Designing an antibody against a RelE/ParE family toxin

A loop aspartate, ringed by hydrogen bonds from the starting antibody, is the most distinctive residue of this site. The target is a type II toxin-antitoxin system RelE/ParE family toxin from Raoultibacter, and the binder is an antibody Fv. All structures and effects on binding here are computed, not measured in an experiment.

Target: MIFLAVRLTMLDYVIGPAMRKDLKKIKSKDLAQIISAAIDSIREDPSCGTAKVGDLAGLVVYRFSHKGVSYRLGYYYSSERSAIVFSLFDTREDFYSRAKRVYDPKTLDASGSSVS

Starting design: VH: EVQLVESGGGLVQPGGSLRLSCAASGFTFRDYFMTWVRQAPGKGLEWVSYISPVGGVTYYADSVKGRFTISRDNSKNTLYLQMNSLRAEDTAVYYCARPYYKWSYGDFAVWGQGTLVTVSS VL: DIQMTQSPSSLSASVGDRVTITCQASQDIDDWLNWYQQKPGKAPKLLIYDATNLETGVPSRFSGSGSGTDFTFTISSLQPEDIATYYCQQSDDLPATFGQGTKVEIK

In silico complex, binder last:
Amino acid sequence: MIFLAVRLTMLDYVIGPAMRKDLKKIKSKDLAQIISAAIDSIREDPSCGTAKVGDLAGLVVYRFSHKGVSYRLGYYYSSERSAIVFSLFDTREDFYSRAKRVYDPKTLDASGSSVS
Amino acid sequence: EVQLVESGGGLVQPGGSLRLSCAASGFTFRDYFMTWVRQAPGKGLEWVSYISPVGGVTYYADSVKGRFTISRDNSKNTLYLQMNSLRAEDTAVYYCARPYYKWSYGDFAVWGQGTLVTVSS
Amino acid sequence: DIQMTQSPSSLSASVGDRVTITCQASQDIDDWLNWYQQKPGKAPKLLIYDATNLETGVPSRFSGSGSGTDFTFTISSLQPEDIATYYCQQSDDLPATFGQGTKVEIK
């Protein structure tokens, strides 16, 4: 099944509009490298994050820390696109309030909607 | 060293077709969004198309939508642009470009030298 | 689409002069603006990203400033090798759009 084949290639991905704005603000080369590595890990195994429930059902969150700051990277898999959609990136303190404000399963596909 | 090399340009009549190639080296090609940008002679730069790292998601400028198809072959480290129903206003030097980071696609940090497409009766 | 307007379209200056180019966006793009140098017959080269950040290897005589809708690119002391056309480009929204260019020449 898919598990036999998945380790041969990384999954495709797109960056949602909110995520794009979040990533543009990053000025630290060290943090940028950690985010790149996180994106690679998620593309290799999307289950490495924590699936959310309730109002955020459908969102998966990957956690990491850098220089004492806790970060959250939100994503989901779009079967329509056969790609991971990276939707939100923030510190732990701000991430979940932003996700609840802007998260709607229909609007989490925002990279495709806002790009087209 | 990161390099991008375009080829496949030439002279074609209106309504004709061409396929451009961009050979990539010096980086992990399959991890990056890739882009085509064009420049009409004596004019400014115009974004043409983006493609996702595996190739499943594409986006086009309105001026080329329906006529141009971006694609990639990650096993050959090559980006393509299939241009159909060519018009005189498609005459330009076509550049392929790579973004600064794997997750960006609105900036053009690495450029090829370009390939000239001339659409003329 | 976000319109980018550069000024002037061309300029001539002496070696050692301070050169200033402006770029105006049709809407607020925060600091999501890049500057490129293009020498005749060559591809564009990224000089400055996100309004103010010099790309690696770019001489310190180049600088950028601004946010929102109004941006400035400066060459503090023009050198002969700086003869080129300079473009601004917004990366806030798709499609990416460029200014029409500013041709810089030596008197």
């Amino acid at each position: 099944m898919i598990f036999l084949a998945v380790r041969l290639t990384m999954l495709d991905y797109v960056i949602g509009p909110a995520m794009r704005k979040d990533l543009k603000k990053i000025k630290s080369k060290d943090l940028a490298q950690i985010i790149s590595a996180a994106i690679d890990s998620i593309r290799e195994d999307p289950s490495c994050g924590t699936a959310k429930v309730g109002d955020l059902a459908g969102l998966v969150v990957y956690r990491f820390s850098h220089k004492g700051v806790s970060y959250r990277l939100g994503y989901y898999y779009s079967s329509e696109r056969s790609a991971i959609v990276f939707s939100l990136f923030d510190t732990r303190e701000d991430f979940y309030s932003r996700a609840k404000r802007v998260y709607d399963p229909k609007t989490l596909d925002a990279s495709g909607s806002s790009v087209s | 060293e990161v390099q991008l090399v375009e080829s496949g340009g030439g002279l074609v009549q209106p309504g004709g077709s061409l396929r451009l190639s961009c050979a990539a080296s010096g980086f992990t090609f399959r991890d990056y969004f890739m882009t085509w940008v064009r420049q009409a002679p004596g004019k400014g730069l115009e974004w043409v198309s983006y493609i996702s790292p595996v190739g499943g998601v594409t986006y086009y400028a309105d001026s080329v939508k329906g006529r141009f198809t971006i694609s990639r072959d990650n096993s050959k480290n090559t980006l393509y642009l299939q241009m159909n129903s060519l018009r005189a206003e498609d005459t330009a030097v076509y550049y392929c470009a790579r973004p600064y980071y794997k997750w960006s696609y609105g900036d053009f940090a690495v450029w090829g030298q370009g390939t000239l497409v001339t659409v003329s009766s | 689409d976000i319109q980018m307007t550069q000024s002037p379209s061309s300029l001539s200056a002496s070696v050692g002069d301070r050169v200033t180019i402006t770029c105006q966006a049709s809407q607020d793009i925060d600091d999501w603006l890049n500057w490129y140098q293009q020498k005749p017959g060559k591809a564009p080269k990224l000089l400055i990203y996100d309004a103010t950040n010099l790309e690696t290897g770019v001489p310190s005589r180049f600088s950028g400033s601004g946010s929102g809708t109004d941006f400035t690119f400066t060459i503090s002391s023009l050198q002969p090798e700086d003869i080129a056309t300079y473009y601004c480009q917004q990366s806030d929204d798709l499609p990416a759009t460029f200014g029409q260019g500013t041709k810089v020449e030596i008197k």

H: and L: mark the binder's heavy and light chains, and target residues have no prefix. Numbering runs sequentially along each chain.

1. Q: H:V54 rests against D12 and hydrogen-bonds to it through the backbone, while L:S91 bonds to R20 and K24. With H:V54R and L:S91H, is the binder predicted to hold the target more firmly?

A: No, less firmly. The arginine reaches the M10 backbone and H:Y105 gains a backbone bond to R20, but the K24 bond disappears. Either edit could be responsible, and neither is kept.

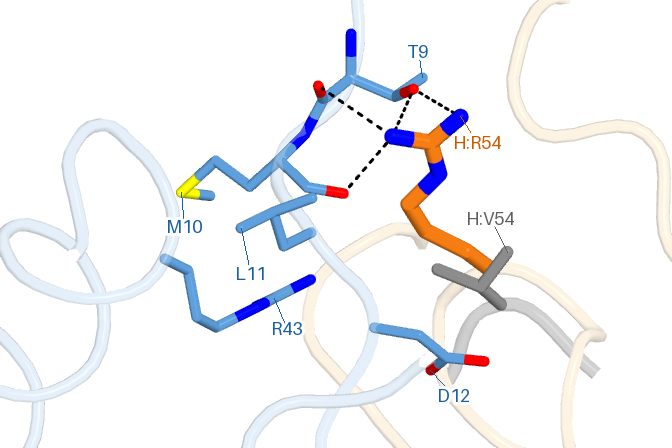
H:V54R near M10 and D12, with the old side chain gray, the new one orange and target residues blue. Dashes in these pictures mark polar contacts in a single prediction; some don't hold up in repeat predictions, and the text doesn't count them.

2. Q: H:D31 makes a backbone hydrogen bond to Y13 and a salt bridge with R43, close to the like-charged D40. Relative to the running best, is H:D31S expected to raise or lower binding?

A: Neither; predicted binding stays about level, and the edit is dropped. Serine retains the Y13 bond, while L:S91 loses its bond to K24. Giving up both an attraction and a repulsion may roughly cancel out.

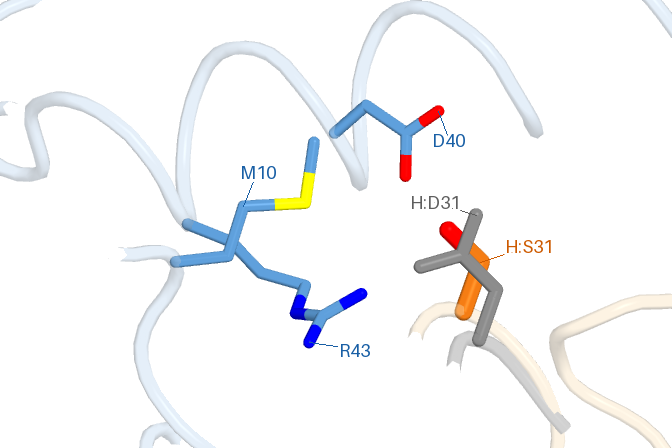
H:D31S beside M10, D40 and R43.

3. Q: The H:G55 backbone bonds to D12, and L:D93 only grazes R20. Will H:G55I and L:D93S let the binder engage the target more strongly?

A: No, far less strongly in the prediction. No reliable bound arrangement emerges. Glycine allows tight turns that branched isoleucine may distort, though the two edits are not separated.

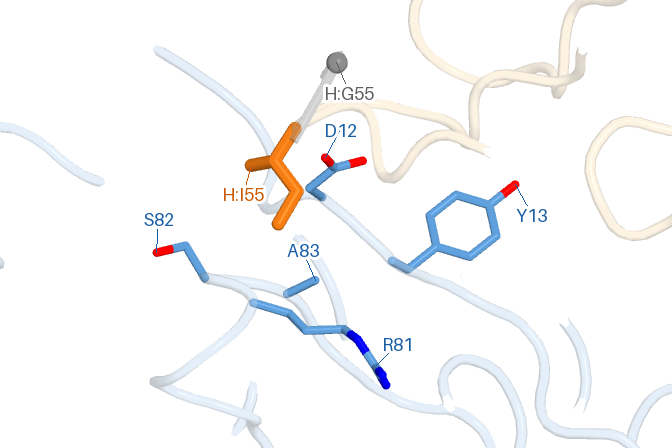
H:G55I laid onto the earlier design's pose, near D12, Y13 and R81.

4. Q: H:D31 contacts Y13 and R43, and H:P53 lies against Y13. Would ordering H:D31P with H:P53K give me a better binder than I have now?

A: No, a much worse predicted binder, with no dependable placement on the target. Adding a proline to one loop and removing one from another may reshape both around Y13.

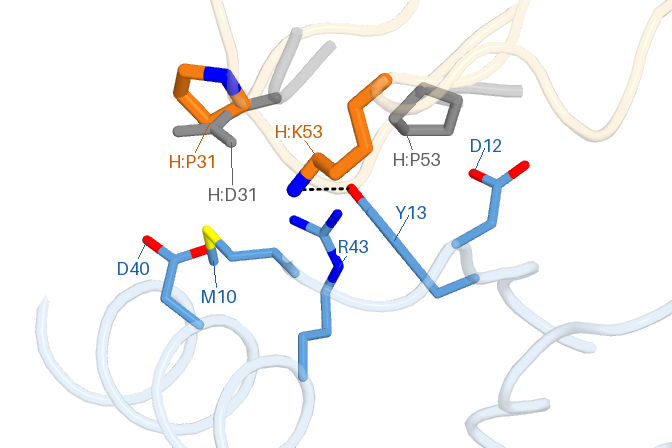
H:P53K and H:D31P with D12, Y13, D40 and R43.

5. Q: H:S52 hydrogen-bonds to D12, while H:Y105 bonds to the I15 backbone and leans on I15 and R20. How would binding shift with H:S52E and H:Y105I?

A: It is predicted to weaken sharply, and the complex is too uncertain to read. Glutamate may repel D12, and isoleucine lacks tyrosine's ring and hydroxyl, so either could hurt.

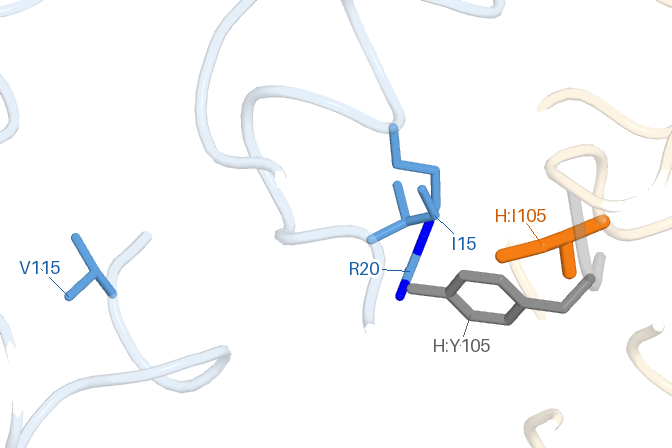
H:Y105I beside I15, R20 and V115.

6. Q: H:V54 touches D12 and makes a backbone bond to it. With H:V54Y, does the modelled binder hold on more firmly?

A: No, it is expected to hold less firmly. Tyrosine keeps the bond and spreads over M10, L11 and D12, so the contacts do not explain the loss. Taken with the arginine in candidate 1, this suggests that bulk suits the position poorly.

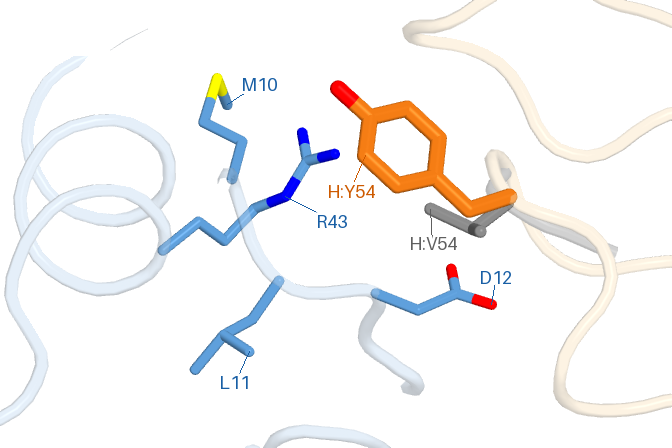
H:V54Y alongside M10, L11 and D12.

7. Q: L:D92 makes a backbone hydrogen bond to R20. Relative to the running best, still the starting design, should L:D92Y raise or lower binding?

A: Raise it, by the computed result, and this candidate becomes the running best. Tyrosine makes the same backbone bond and adds no steady contact, leaving the gain unexplained.

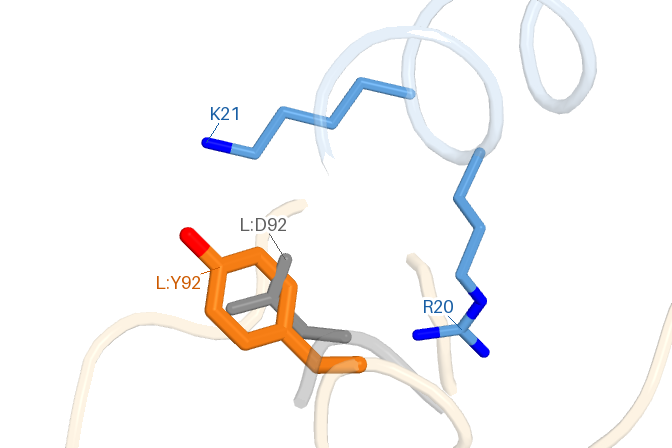
L:D92Y next to R20 and K21.

8. Q: L:D93 just brushes R20. Will L:D93E let the binder engage more strongly?

A: No, about as strongly as modelled, so the edit is left behind. Glutamate finds no lasting partner, although L:D50 now presses against K24. The position probably lies too near the rim for a longer acid to matter.

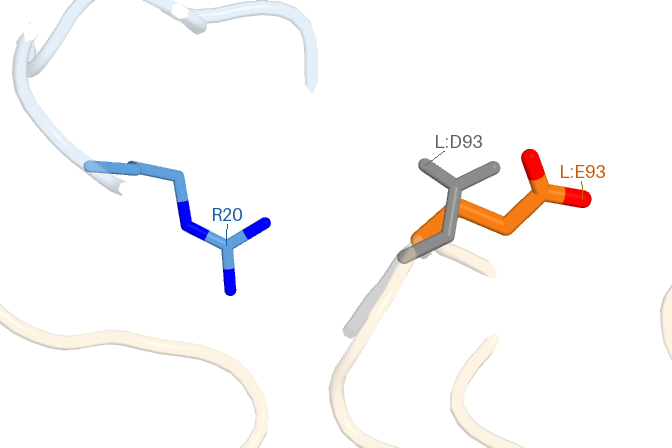
L:D93E shown with R20.

9. Q: H:D31 bonds to Y13 and pairs with R43, while H:V57 sits against V14. Would ordering H:D31I with H:V57Y give me a better binder?

A: No, the prediction is a far worse one, without a trustworthy bound structure. Isoleucine cannot form the salt bridge, but neither can the serine tolerated in candidate 2. Crowding by either new side chain is a plausible cause.

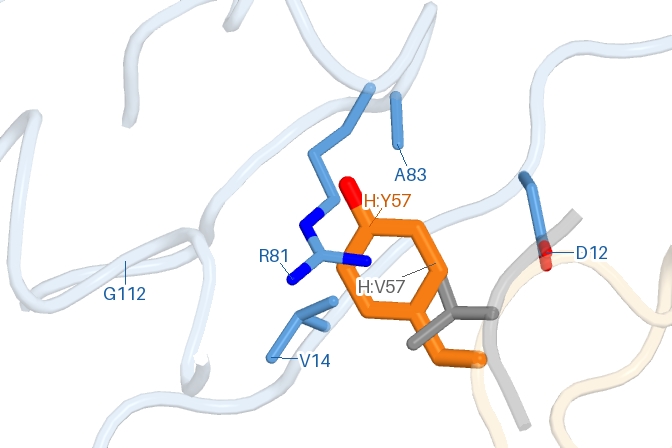
H:V57Y among D12, V14, R81 and A83.

10. Q: H:G55 offers D12 a backbone hydrogen bond. How would binding shift if the binder took on H:G55H?

A: Predicted binding falls steeply, and the antibody cannot be placed with confidence. This edit stands alone and agrees with candidate 3, suggesting that the turn needs glycine's small size or flexibility.

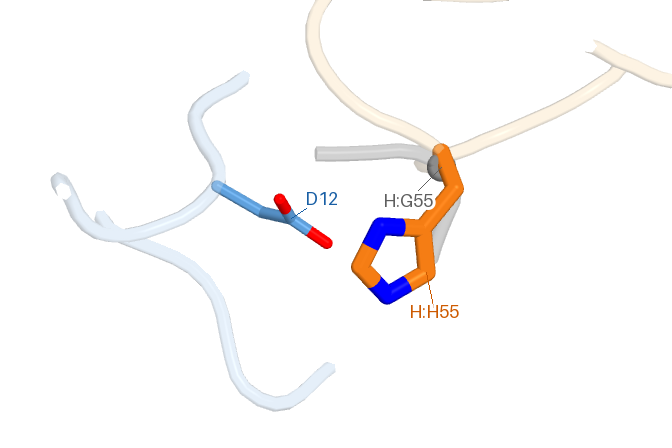
H:G55H beside D12.

11. Q: H:S52 bonds to D12, and H:P53 rests on Y13. With H:S52R and H:P53M, does the binder hold the target more firmly?

A: No, far less firmly in the computation, which yields no credible complex. Although arginine complements the charge of D12, these long side chains may not fit where the loop hugs the target.

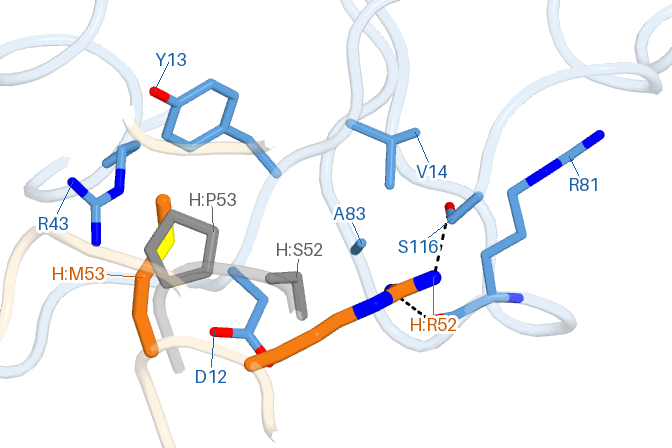
H:S52R and H:P53M near D12, Y13 and V14.

12. Q: H:S52 bonds to D12, while H:K102 makes a backbone bond to Y13, touches S36 and forms a salt bridge with D40. Are H:S52G and H:K102Q expected to raise or lower binding?

A: Lower it, most likely. Both new residues only skim the target. H:D31 loses its Y13 and R43 bonds and H:F33 leaves V14, while H:V57 gains D12 and H:W103 gains Y13. The heavy chain seems to shift when these polar anchors go.

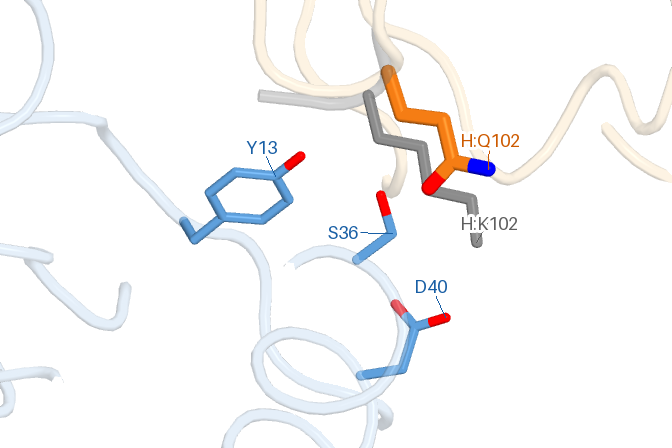
H:K102Q with Y13, S36 and D40.

13. Q: H:V54 contacts D12, and H:K102 contacts Y13, S36 and D40. Will H:V54G and H:K102I let the binder engage more strongly?

A: Yes, more strongly as predicted, and both join L:D92Y in the running best. The backbone bonds survive, and isoleucine lies against S36 and I39, giving up the salt bridge. Elsewhere, H:R30 gains a backbone bond to R43, L:D50 presses on K24 and H:F33 leaves V14. Nonpolar contact with the helix, a freer turn around D12, or both may explain the gain.

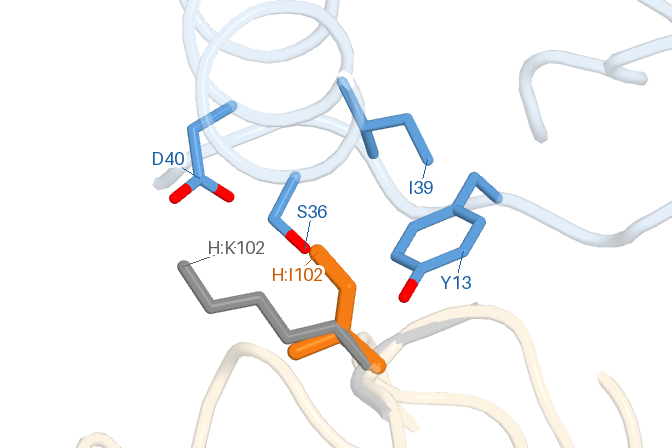
H:K102I with Y13, S36, I39 and D40.

14. Q: H:D31 still bonds to Y13 and pairs with R43 near D40, and H:V57 touches V14. Would ordering H:D31S with H:V57N give me a better binder?

A: Yes, a better predicted binder, and both edits carry forward. Serine keeps the Y13 bond and hydrogen-bonds to D40. Asparagine stays against V14 and bonds to D12 and the R81 backbone, while H:G55 loses its D12 bond. H:D31S alone is neutral in candidate 2, but there H:K102 is present to pair with D40, so either edit may contribute here.

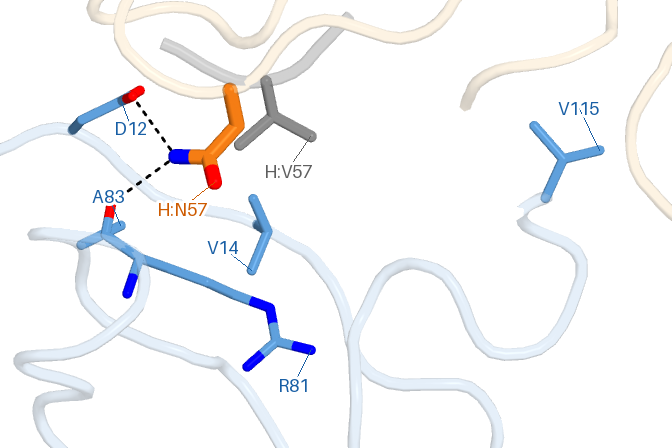
H:V57N among D12, V14 and R81.

15. Q: L:L94 has no persistent contact with the target. How would binding shift with L:L94K?

A: It is predicted to stay about the same, so leucine remains. Lysine merely grazes G112, probably too slight a contact to matter.

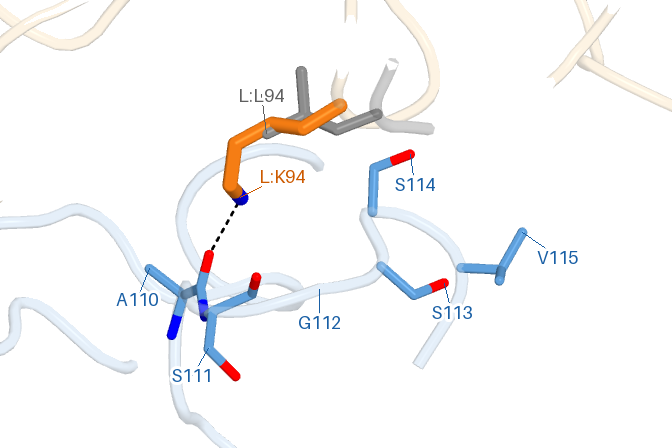
L:L94K near the target stretch from A110 to V115.

16. Q: H:S52 and the H:G54 backbone both hydrogen-bond to D12. With H:S52N and H:G54S, does the binder hold on more firmly?

A: No, its modelled hold is far weaker. Both new side chains bond to D12, and the asparagine also reaches the Y13 backbone, but H:N57 loses its D12 bond. Crowding may upset the network, though the contacts hardly explain so large a drop.

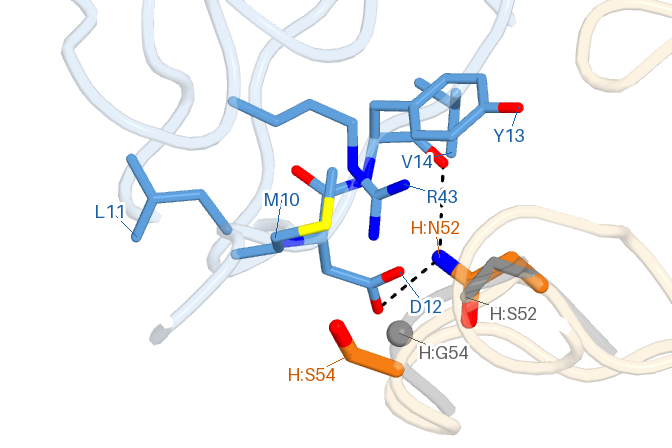
H:G54S and H:S52N around D12, Y13 and V14.

The overall best is candidate 14, carrying H:D31S, H:V54G, H:V57N, H:K102I and L:D92Y. It is predicted to bind far better than the start, with a confidently modelled interface.

Final design: VH: EVQLVESGGGLVQPGGSLRLSCAASGFTFRSYFMTWVRQAPGKGLEWVSYISPGGGNTYYADSVKGRFTISRDNSKNTLYLQMNSLRAEDTAVYYCARPYYIWSYGDFAVWGQGTLVTVSS VL: DIQMTQSPSSLSASVGDRVTITCQASQDIDDWLNWYQQKPGKAPKLLIYDATNLETGVPSRFSGSGSGTDFTFTISSLQPEDIATYYCQQSYDLPATFGQGTKVEIK

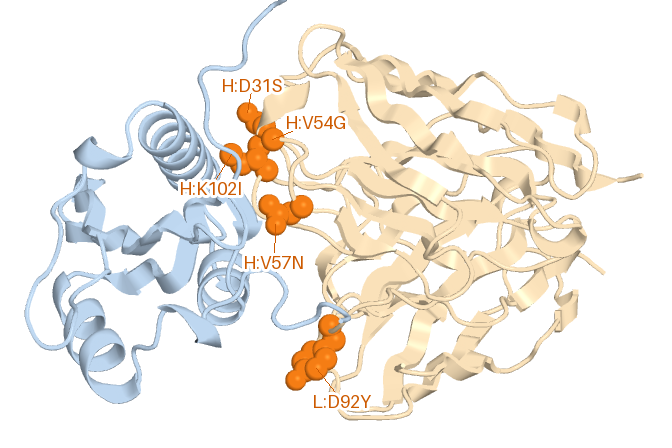
The final complex, with the target pale blue, the binder pale orange and the side chains that differ from the start as orange spheres.

The predictions favor a compact loop around D12: serine at H:52, proline at H:53, glycines from H:54 to H:56 and asparagine at H:57. Along the helix from A32 to D40, they favor nonpolar contact from H:Y101, H:I102 and H:W103, with small, neutral H:S31 facing D40. Several of these preferences rest on paired edits or on contacts alone.

Around R20 and K24, the favored design supplies the aromatic rings of H:Y105 and L:W32, tyrosine rather than aspartate at L:92, and the acids L:D31 and L:D50 to pair with K24. The edits tried at L:93 and L:94 offer no predicted gain.

The predictions argue against a side chain at H:55, bulk at H:54 and, less certainly, replacing H:S52, since every pair of edits that does so fares worse. Near D12, a close fit appears to matter more than added contacts.